A binder for the regulatory protein RecX of Balneatrix alpica faces a mixed chemical problem. This largely helical site sets leucines, a methionine and aromatic rings among arginines and lysines, so a partner has to cover greasy surface while accommodating positive charge.

The target sequence is: MNEQSNQQSNQQSNQQSNQQSEQELYRYLLEHGVSLLGRRDYGETELARRLAQALLKRLRPSRSAKSQSVSQREPWSEASALQEEQDSLSYAEQVQPALSEQSQQQLIAQVVTRLQELGYLDDQRAARANVRQAVARGQGPLRIKAALQQKALPLEELQGEEAPADWLAQARAVRERRFGKALPTEVKEKAKQLRFLLYRGFNMQQALSALQQSEWDEWDD

The starting design, an 87-residue minibinder, is: SKKSERQKIYTVLVIESYEKGFDEYSKKGDFDDDEEEDDEDFEKLMEFVMKALKETIDDANEKGELNGDDDDIEEFMEELYKLFFKR

A model of the two together, with the target as the first chain:
Amino acid sequence: MNEQSNQQSNQQSNQQSNQQSEQELYRYLLEHGVSLLGRRDYGETELARRLAQALLKRLRPSRSAKSQSVSQREPWSEASALQEEQDSLSYAEQVQPALSEQSQQQLIAQVVTRLQELGYLDDQRAARANVRQAVARGQGPLRIKAALQQKALPLEELQGEEAPADWLAQARAVRERRFGKALPTEVKEKAKQLRFLLYRGFNMQQALSALQQSEWDEWDD
Amino acid sequence: SKKSERQKIYTVLVIESYEKGFDEYSKKGDFDDDEEEDDEDFEKLMEFVMKALKETIDDANEKGELNGDDDDIEEFMEELYKLFFKR
Repeated sequence: MNEQSNQQSNQQSNQQSNQQSEQELYRYLLEHGVSLLGRRDYGETELARRLAQALLKRLRPSRSAKSQSVSQREPWSEASALQEEQDSLSYAEQVQPALSEQSQQQLIAQVVTRLQELGYLDDQRAARANVRQAVARGQGPLRIKAALQQKALPLEELQGEEAPADWLAQARAVRERRFGKALPTEVKEKAKQLRFLLYRGFNMQQALSALQQSEWDEWDD
Repeated sequence: SKKSERQKIYTVLVIESYEKGFDEYSKKGDFDDDEEEDDEDFEKLMEFVMKALKETIDDANEKGELNGDDDDIEEFMEELYKLFFKR
């Protein structure tokens, strides 16, 4: 009877400890997410990946798991909470049996949802801001697409309100701003202007069209 | 005319290949908003583009979409050089 009673008491203590550990992991991930979003915009997918990496680091044992500094640290003050998080590998070992891969994914999803509710995470707003800034810098759609992809931001904003309605016209405007309205006639000058437009991220058709008279100005007669 | 149809096909291949090459270049994370463009940066980008173009041409040739031989492919590459630097 005492052995069954002790086993039931241990199960209840383990369940309560696991719930407390998940609450601490949630807070850790939320604070980490706010810190990341304060440095730059992230897409939801990239942020979730960063949170997953942080969670796995927190849960994995250290390669040097014999750290005596963990056992020698004072139990605590709030000022040392960051230092405890750096030593979190011992903490993560205590929670590993309770946190399946599915539970990890659910925890990350809860944090992502909360960051969206708080207004820190908004993929469409971040994408629109990136498109606006890149267009103002005279970048073409390939470079803007690359930046959105690298940041895991929605690509539909390339056709959104912040993007030019006509990328061919934009390429011409960007060329004219840099080089003047006169079209190049010399091969070296054409090559220079073509390189500029291509590196700005205009595609080949847009860049070549910007070096020629528009269709309205073309005479075939 | 047959030359006009081949030129349209080649134009599509160049457009696709540049976008492929640009995408591969971008995955290396080399764009820096604070640095000015220089010829070395463009040449690195063009290495990715020319690799993608060769793959695209080889694929299209294997499928019979080019209807050309090695001389036709060489002429295309020469016209591409002129297109990059003479227009």

Structures and outcomes here are all computed, with each change judged from a modelled interface and nothing measured. Every variant is built on and compared with the template, the best design so far. Residues numbered above 100 belong to the target, and the rest to the binder.

What happens with leucine in place of Phe22 and histidine in place of Phe85?

Prediction: The variant scores far below the template, which stays. Phe22, in the first helix, lies against the target's Leu142, Arg143 and Gly201, while Phe85, in the third, has no regular contact. The variant has no reliable binding pose. Losing the ring at 22 is the likelier cause, though the pair does not isolate it.

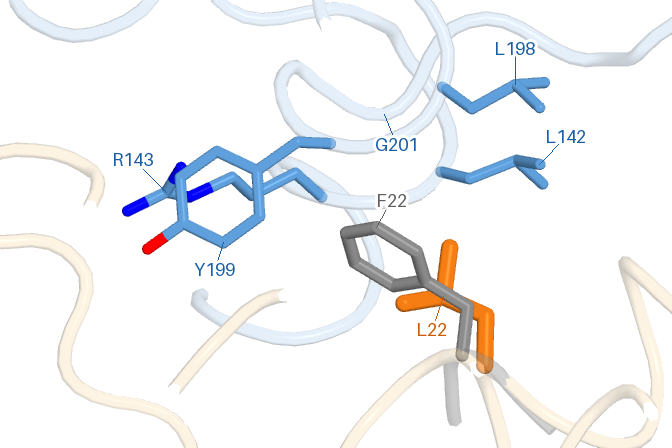
Leucine in place of Phe22 near the target's Leu142, Arg143, Tyr199 and Gly201, with the old side chain gray, the new one orange and target residues blue. Each close-up shows one of several predicted models, with close polar atoms joined by dashes; a bond that most other predictions lack is treated as absent in the text.

How does the design fare with isoleucine in place of Leu45 and phenylalanine in place of Lys86?

Prediction: It is expected to be a weaker binder, and both replacements are dropped. Leu45, in the second helix, rests on Tyr199, which isoleucine only grazes. The terminal loop trades a glancing contact with Val187 for one with Lys188. Tyr25 and Phe31 also lose hold of Tyr199, and uncovering that ring may outweigh the contacts gained elsewhere.

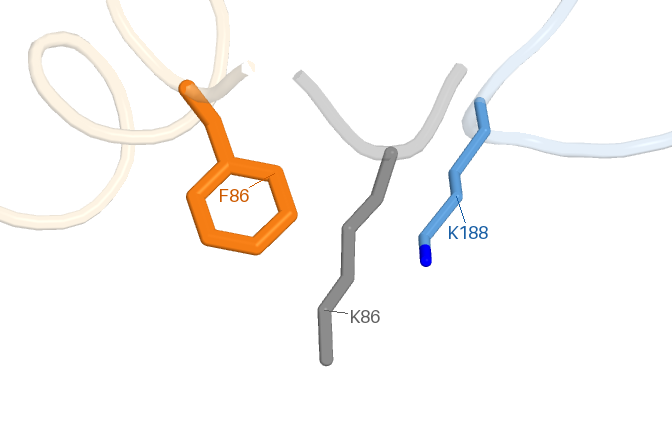
Phenylalanine in place of Lys86 by the target's Lys188, with the old binder laid onto the new pose.

What about arginine in place of Gln7?

Prediction: This is predicted to boost binding, and the variant becomes the template. Neither side chain at this first-helix position holds a steady contact with the target. However, Thr11 and Val14 now meet Trp216, and Leu83 meets Trp219. The benefit appears indirect, perhaps a better seating against the two tryptophans.

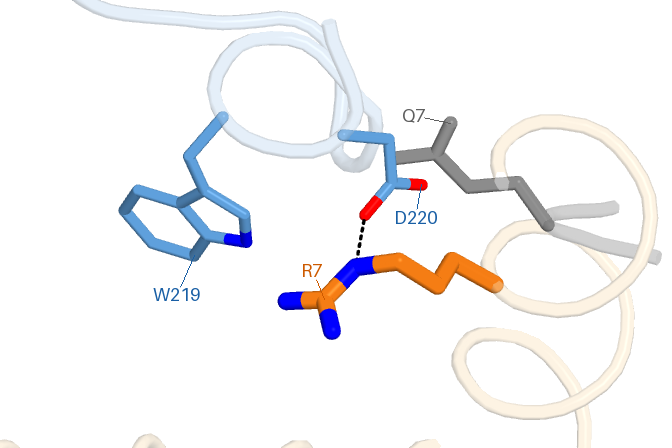
Arginine in place of Gln7, with the target's Trp219 and Asp220.

What follows from aspartate in place of Phe22?

Prediction: A far weaker binder is expected, so Phe22 stays. Its packing against Leu142, Arg143 and Gly201 gives way to no dependable pose. A short carboxylate might seem a match for arginine, but this spot apparently needs a broad nonpolar face, which would also fit the earlier leucine result.

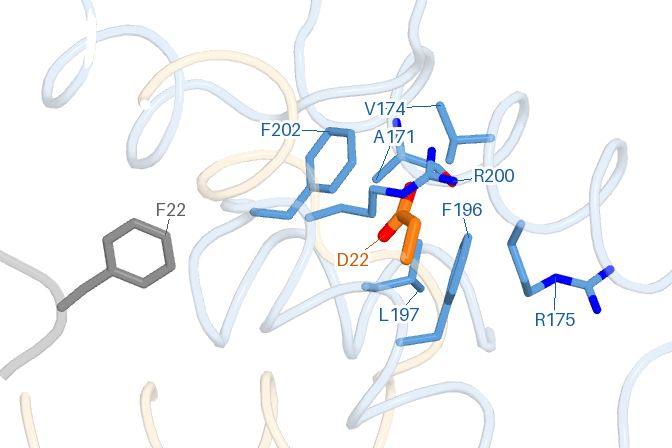
Aspartate in place of Phe22, laid onto the earlier pose, with target residues including Phe196, Leu197, Arg200 and Phe202.

And valine in place of Thr11, together with glutamine in place of Leu45?

Prediction: The pair is predicted to diminish binding and is set aside. Valine loses threonine's contact with Trp216, and Val14 shifts from that ring to Met204. Glutamine hydrogen-bonds to the backbone of Leu198 but gives up leucine's packing on Tyr199. Both variants at 45 thus loosen contact with Tyr199, although each carries a second replacement.

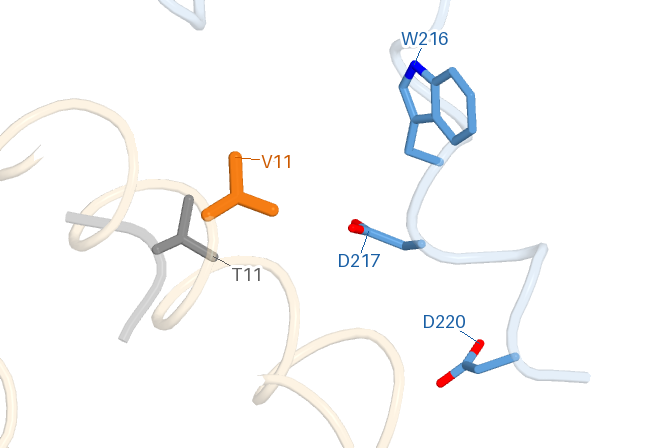
Valine in place of Thr11, with the target's Trp216, Asp217 and Asp220.

What comes of glutamine in place of Arg7 and lysine in place of Tyr25?

Prediction: The result falls far below the template, which is retained. Arg7 has no stable contact and Tyr25, in the first helix, only brushes Tyr199, yet the variant has no convincing pose. Since the starting design docks with Gln7, suspicion falls on Lys25. Its charge may suit this basic site poorly, but the contacts do not explain so large a drop.

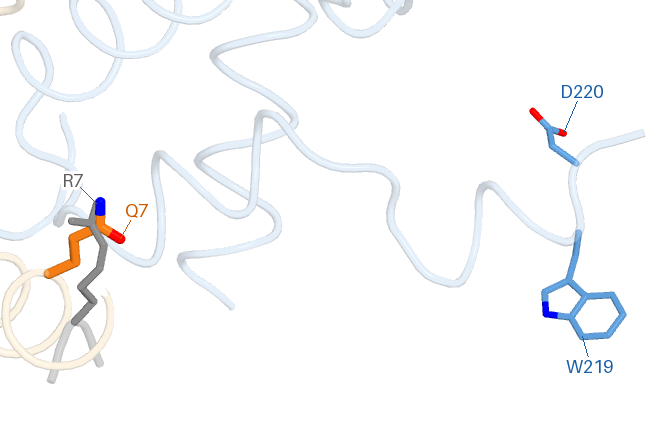
Glutamine in place of Arg7, with the target's Trp219 and Asp220.

What is the effect of tyrosine in place of Lys8 and glycine in place of Phe31?

Prediction: Binding is predicted to diminish sharply, and neither replacement is kept. Lys8 merely skims Asp217, whereas Phe31, in the loop after the first helix, lies against Arg143 and Tyr199. No trustworthy pose remains. Glycine removes a ring and makes the loop more flexible, a plausible cause, though Tyr8 may contribute.

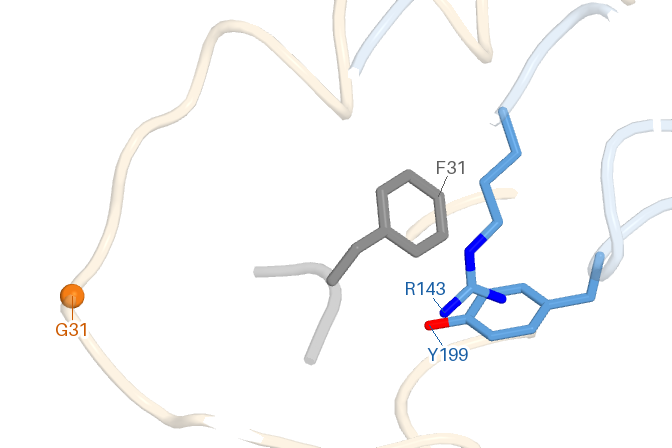
Glycine in place of Phe31, laid onto the earlier pose, with the target's Arg143 and Tyr199.

How about phenylalanine in place of Tyr25 and leucine in place of Asp33?

Prediction: This variant scores below the template and is discarded. Phe25 sits more fully on Tyr199 than tyrosine does. In the loop, Asp33 has no steady partner, and leucine only lightly touches Gln139, Arg143 and Ala147. The contacts leave the decline unexplained, though removing an acid near arginine could cost some attraction.

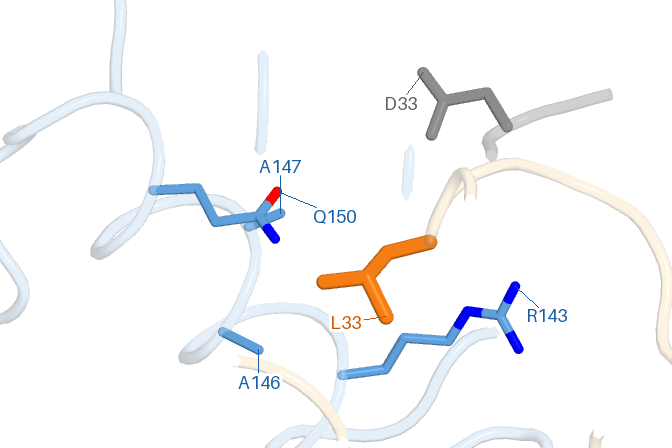
Leucine in place of Asp33 near the target's Arg143, Ala146, Ala147 and Gln150, with the old binder laid onto the new pose.

What happens with alanine in place of Ser4 and lysine in place of Glu19?

Prediction: Weaker binding is expected, so the template stands. Position 4 makes no lasting contact either way. Glu19, further along the first helix, rests against Leu142, while lysine there brings a positive charge close to the target's Lys145. Repulsion is the natural inference.

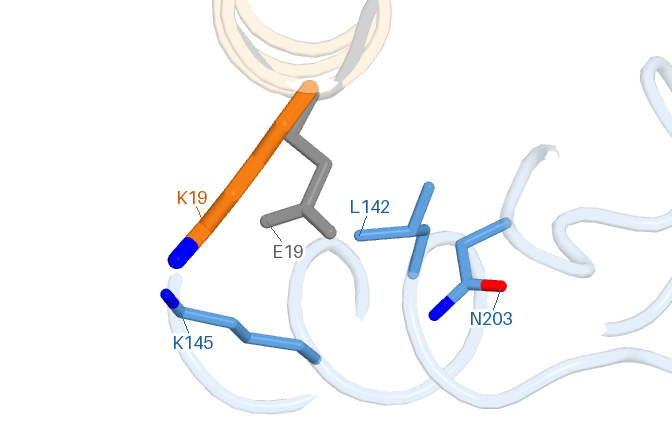
Lysine in place of Glu19, with the target's Leu142, Lys145 and Asn203.

What do phenylalanine in place of Ile15 and methionine in place of Asp38 do?

Prediction: Together they are predicted to boost binding, and both enter the template. In the first helix, Ile15 reaches only Gln205, but the larger ring also covers Met204 and Leu208. In the second, Asp38 has no consistent partner, while flexible methionine settles on Phe196 and Tyr199. Nearby, Asp32 gains a backbone hydrogen bond to Tyr199, and Asp33 and Glu35 form salt bridges with Arg143 and Arg178. Both replacements cover nonpolar surface, and their shares cannot be separated.

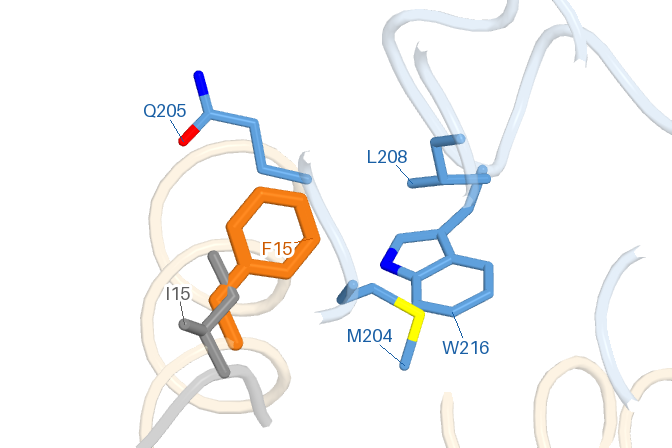
Phenylalanine in place of Ile15, with the target's Met204, Gln205, Leu208 and Trp216.

What about tryptophan in place of Phe42?

Prediction: It scores about level with the template, which keeps Phe42. The larger ring preserves this second-helix position's contacts with Arg195 and Leu198 and adds Tyr199, but Phe84 loses Met204. The gain and loss may cancel.

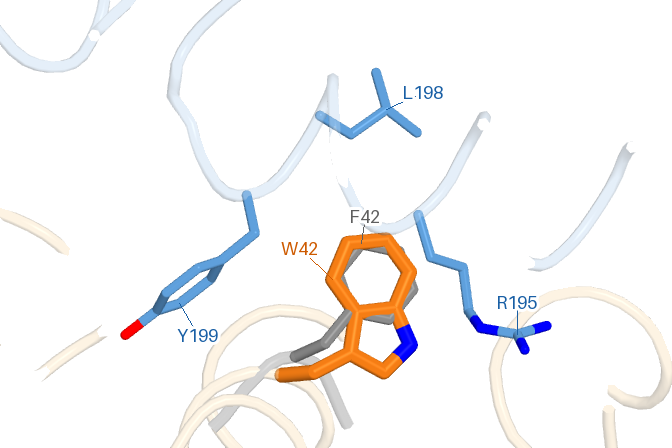
Tryptophan in place of Phe42, with the target's Arg195, Leu198 and Tyr199.

How does the design respond to threonine in place of Asp32 and phenylalanine in place of Leu83?

Prediction: A stronger binder is expected, and this becomes the template. Threonine keeps the loop's backbone hydrogen bond to Tyr199 and adds packing against it. In the third helix, Phe83 retains leucine's contacts with Leu194, Trp216 and Trp219 and extends to Ala191. Phe84 gains a backbone hydrogen bond to Arg195, and Glu79 no longer sits close to the like-charged Asp220. Fuller packing probably helps, but the credit could belong to either replacement or both.

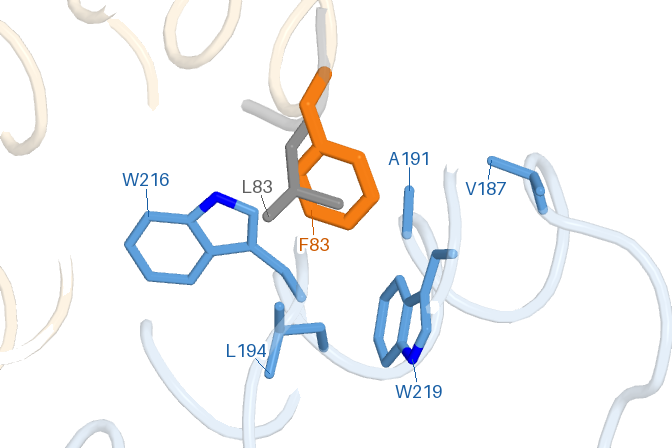
Phenylalanine in place of Leu83, with the target's Val187, Ala191, Leu194, Trp216 and Trp219.

What follows from tyrosine in place of Phe15 and glutamate in place of Gly29?

Prediction: Binding is predicted to be much the same, and neither is adopted. Tyrosine still covers Met204 and Leu208, exchanging contact with Gln205 for a hydrogen bond to the backbone of Ser214. Loop position 29 remains without a regular partner. Either ring seems to serve at 15.

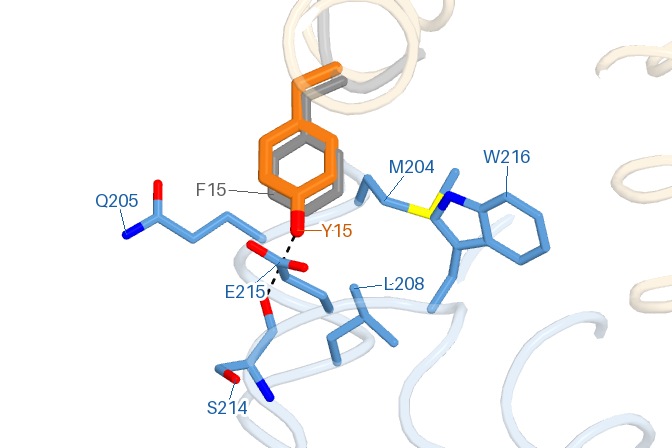
Tyrosine in place of Phe15, with target residues including Met204, Gln205, Leu208 and Ser214.

And valine in place of Thr11, on its own?

Prediction: The variant scores roughly as the template does, so Thr11 remains. Threonine now lies against Glu215, and the similarly shaped valine against Trp216. This tolerance suggests that Gln45 caused the earlier pair's decline, although the template has since changed.

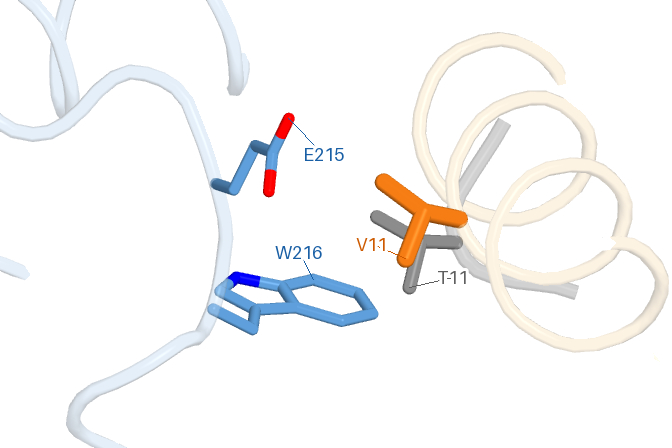
Valine in place of Thr11, with the target's Glu215 and Trp216.

What comes of arginine in place of Lys8 and alanine in place of Ser26?

Prediction: Little change in binding is expected, and the template is unaltered. Lys8 has no firm contact, and arginine keeps its charge while just reaching Glu215. Serine and alanine both graze Ala146. These first-helix positions appear peripheral.

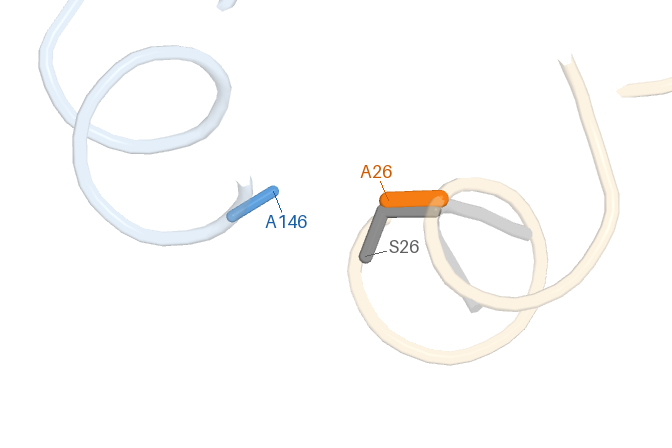
Alanine in place of Ser26, with the target's Ala146.

What is the effect of arginine in place of Lys8 with lysine in place of Asp41?

Prediction: This pair scores on a par with the template and is not carried forward. Position 8 has no steady contact before or after. In the second helix, lysine keeps aspartate's packing on Tyr199 but loses its hydrogen bond, and Phe84's backbone bond to Arg195 also goes. Neither bond appears essential.

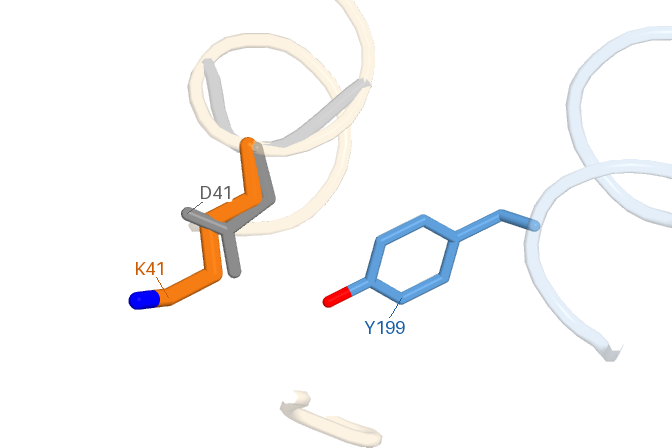
Lysine in place of Asp41, with the target's Tyr199.

The best design overall carries Arg7, Phe15, Thr32, Met38 and Phe83. It scores far above the starting design, with a confidently predicted interface.

Its sequence is: SKKSERRKIYTVLVFESYEKGFDEYSKKGDFTDDEEEMDEDFEKLMEFVMKALKETIDDANEKGELNGDDDDIEEFMEELYKFFFKR

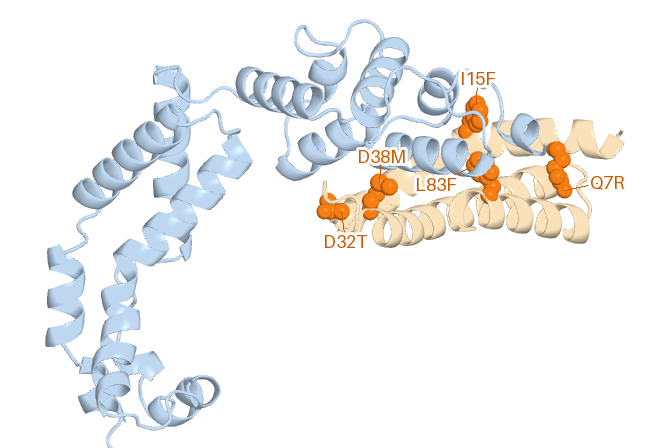
The final complex, with the target pale blue, the binder pale orange and side chains that differ from the start as orange spheres.

What does this target want from a binder?

The predictions favor broad nonpolar coverage bordered by acids. In the first helix, that means phenylalanine at 22 against Leu142, Arg143 and Gly201, and an aromatic ring at 15 over Met204 and Leu208. Tyr18, never varied, lies between them and hydrogen-bonds to the backbone of Leu198. Arginine is preferred at 7, apparently indirectly.

Phe31, Thr32 and Met38 gather around Tyr199, while either phenylalanine or tryptophan at 42 covers Arg195 and Leu198. From the third helix, Phe76, Leu80, Phe83 and Phe84 cover the patch formed by Leu194, Trp216 and their neighbours. At the border, Asp23, Asp33 and Glu35 pair with Lys145, Arg143 and Arg178.

The predictions argue most clearly against aspartate at 22. Paired replacements also caution against losing the rings at 22 and 31, putting lysine at 19 or 25, or giving up Leu45 or Asp33. Conservative changes at 8, 11 and 26 make little predicted difference.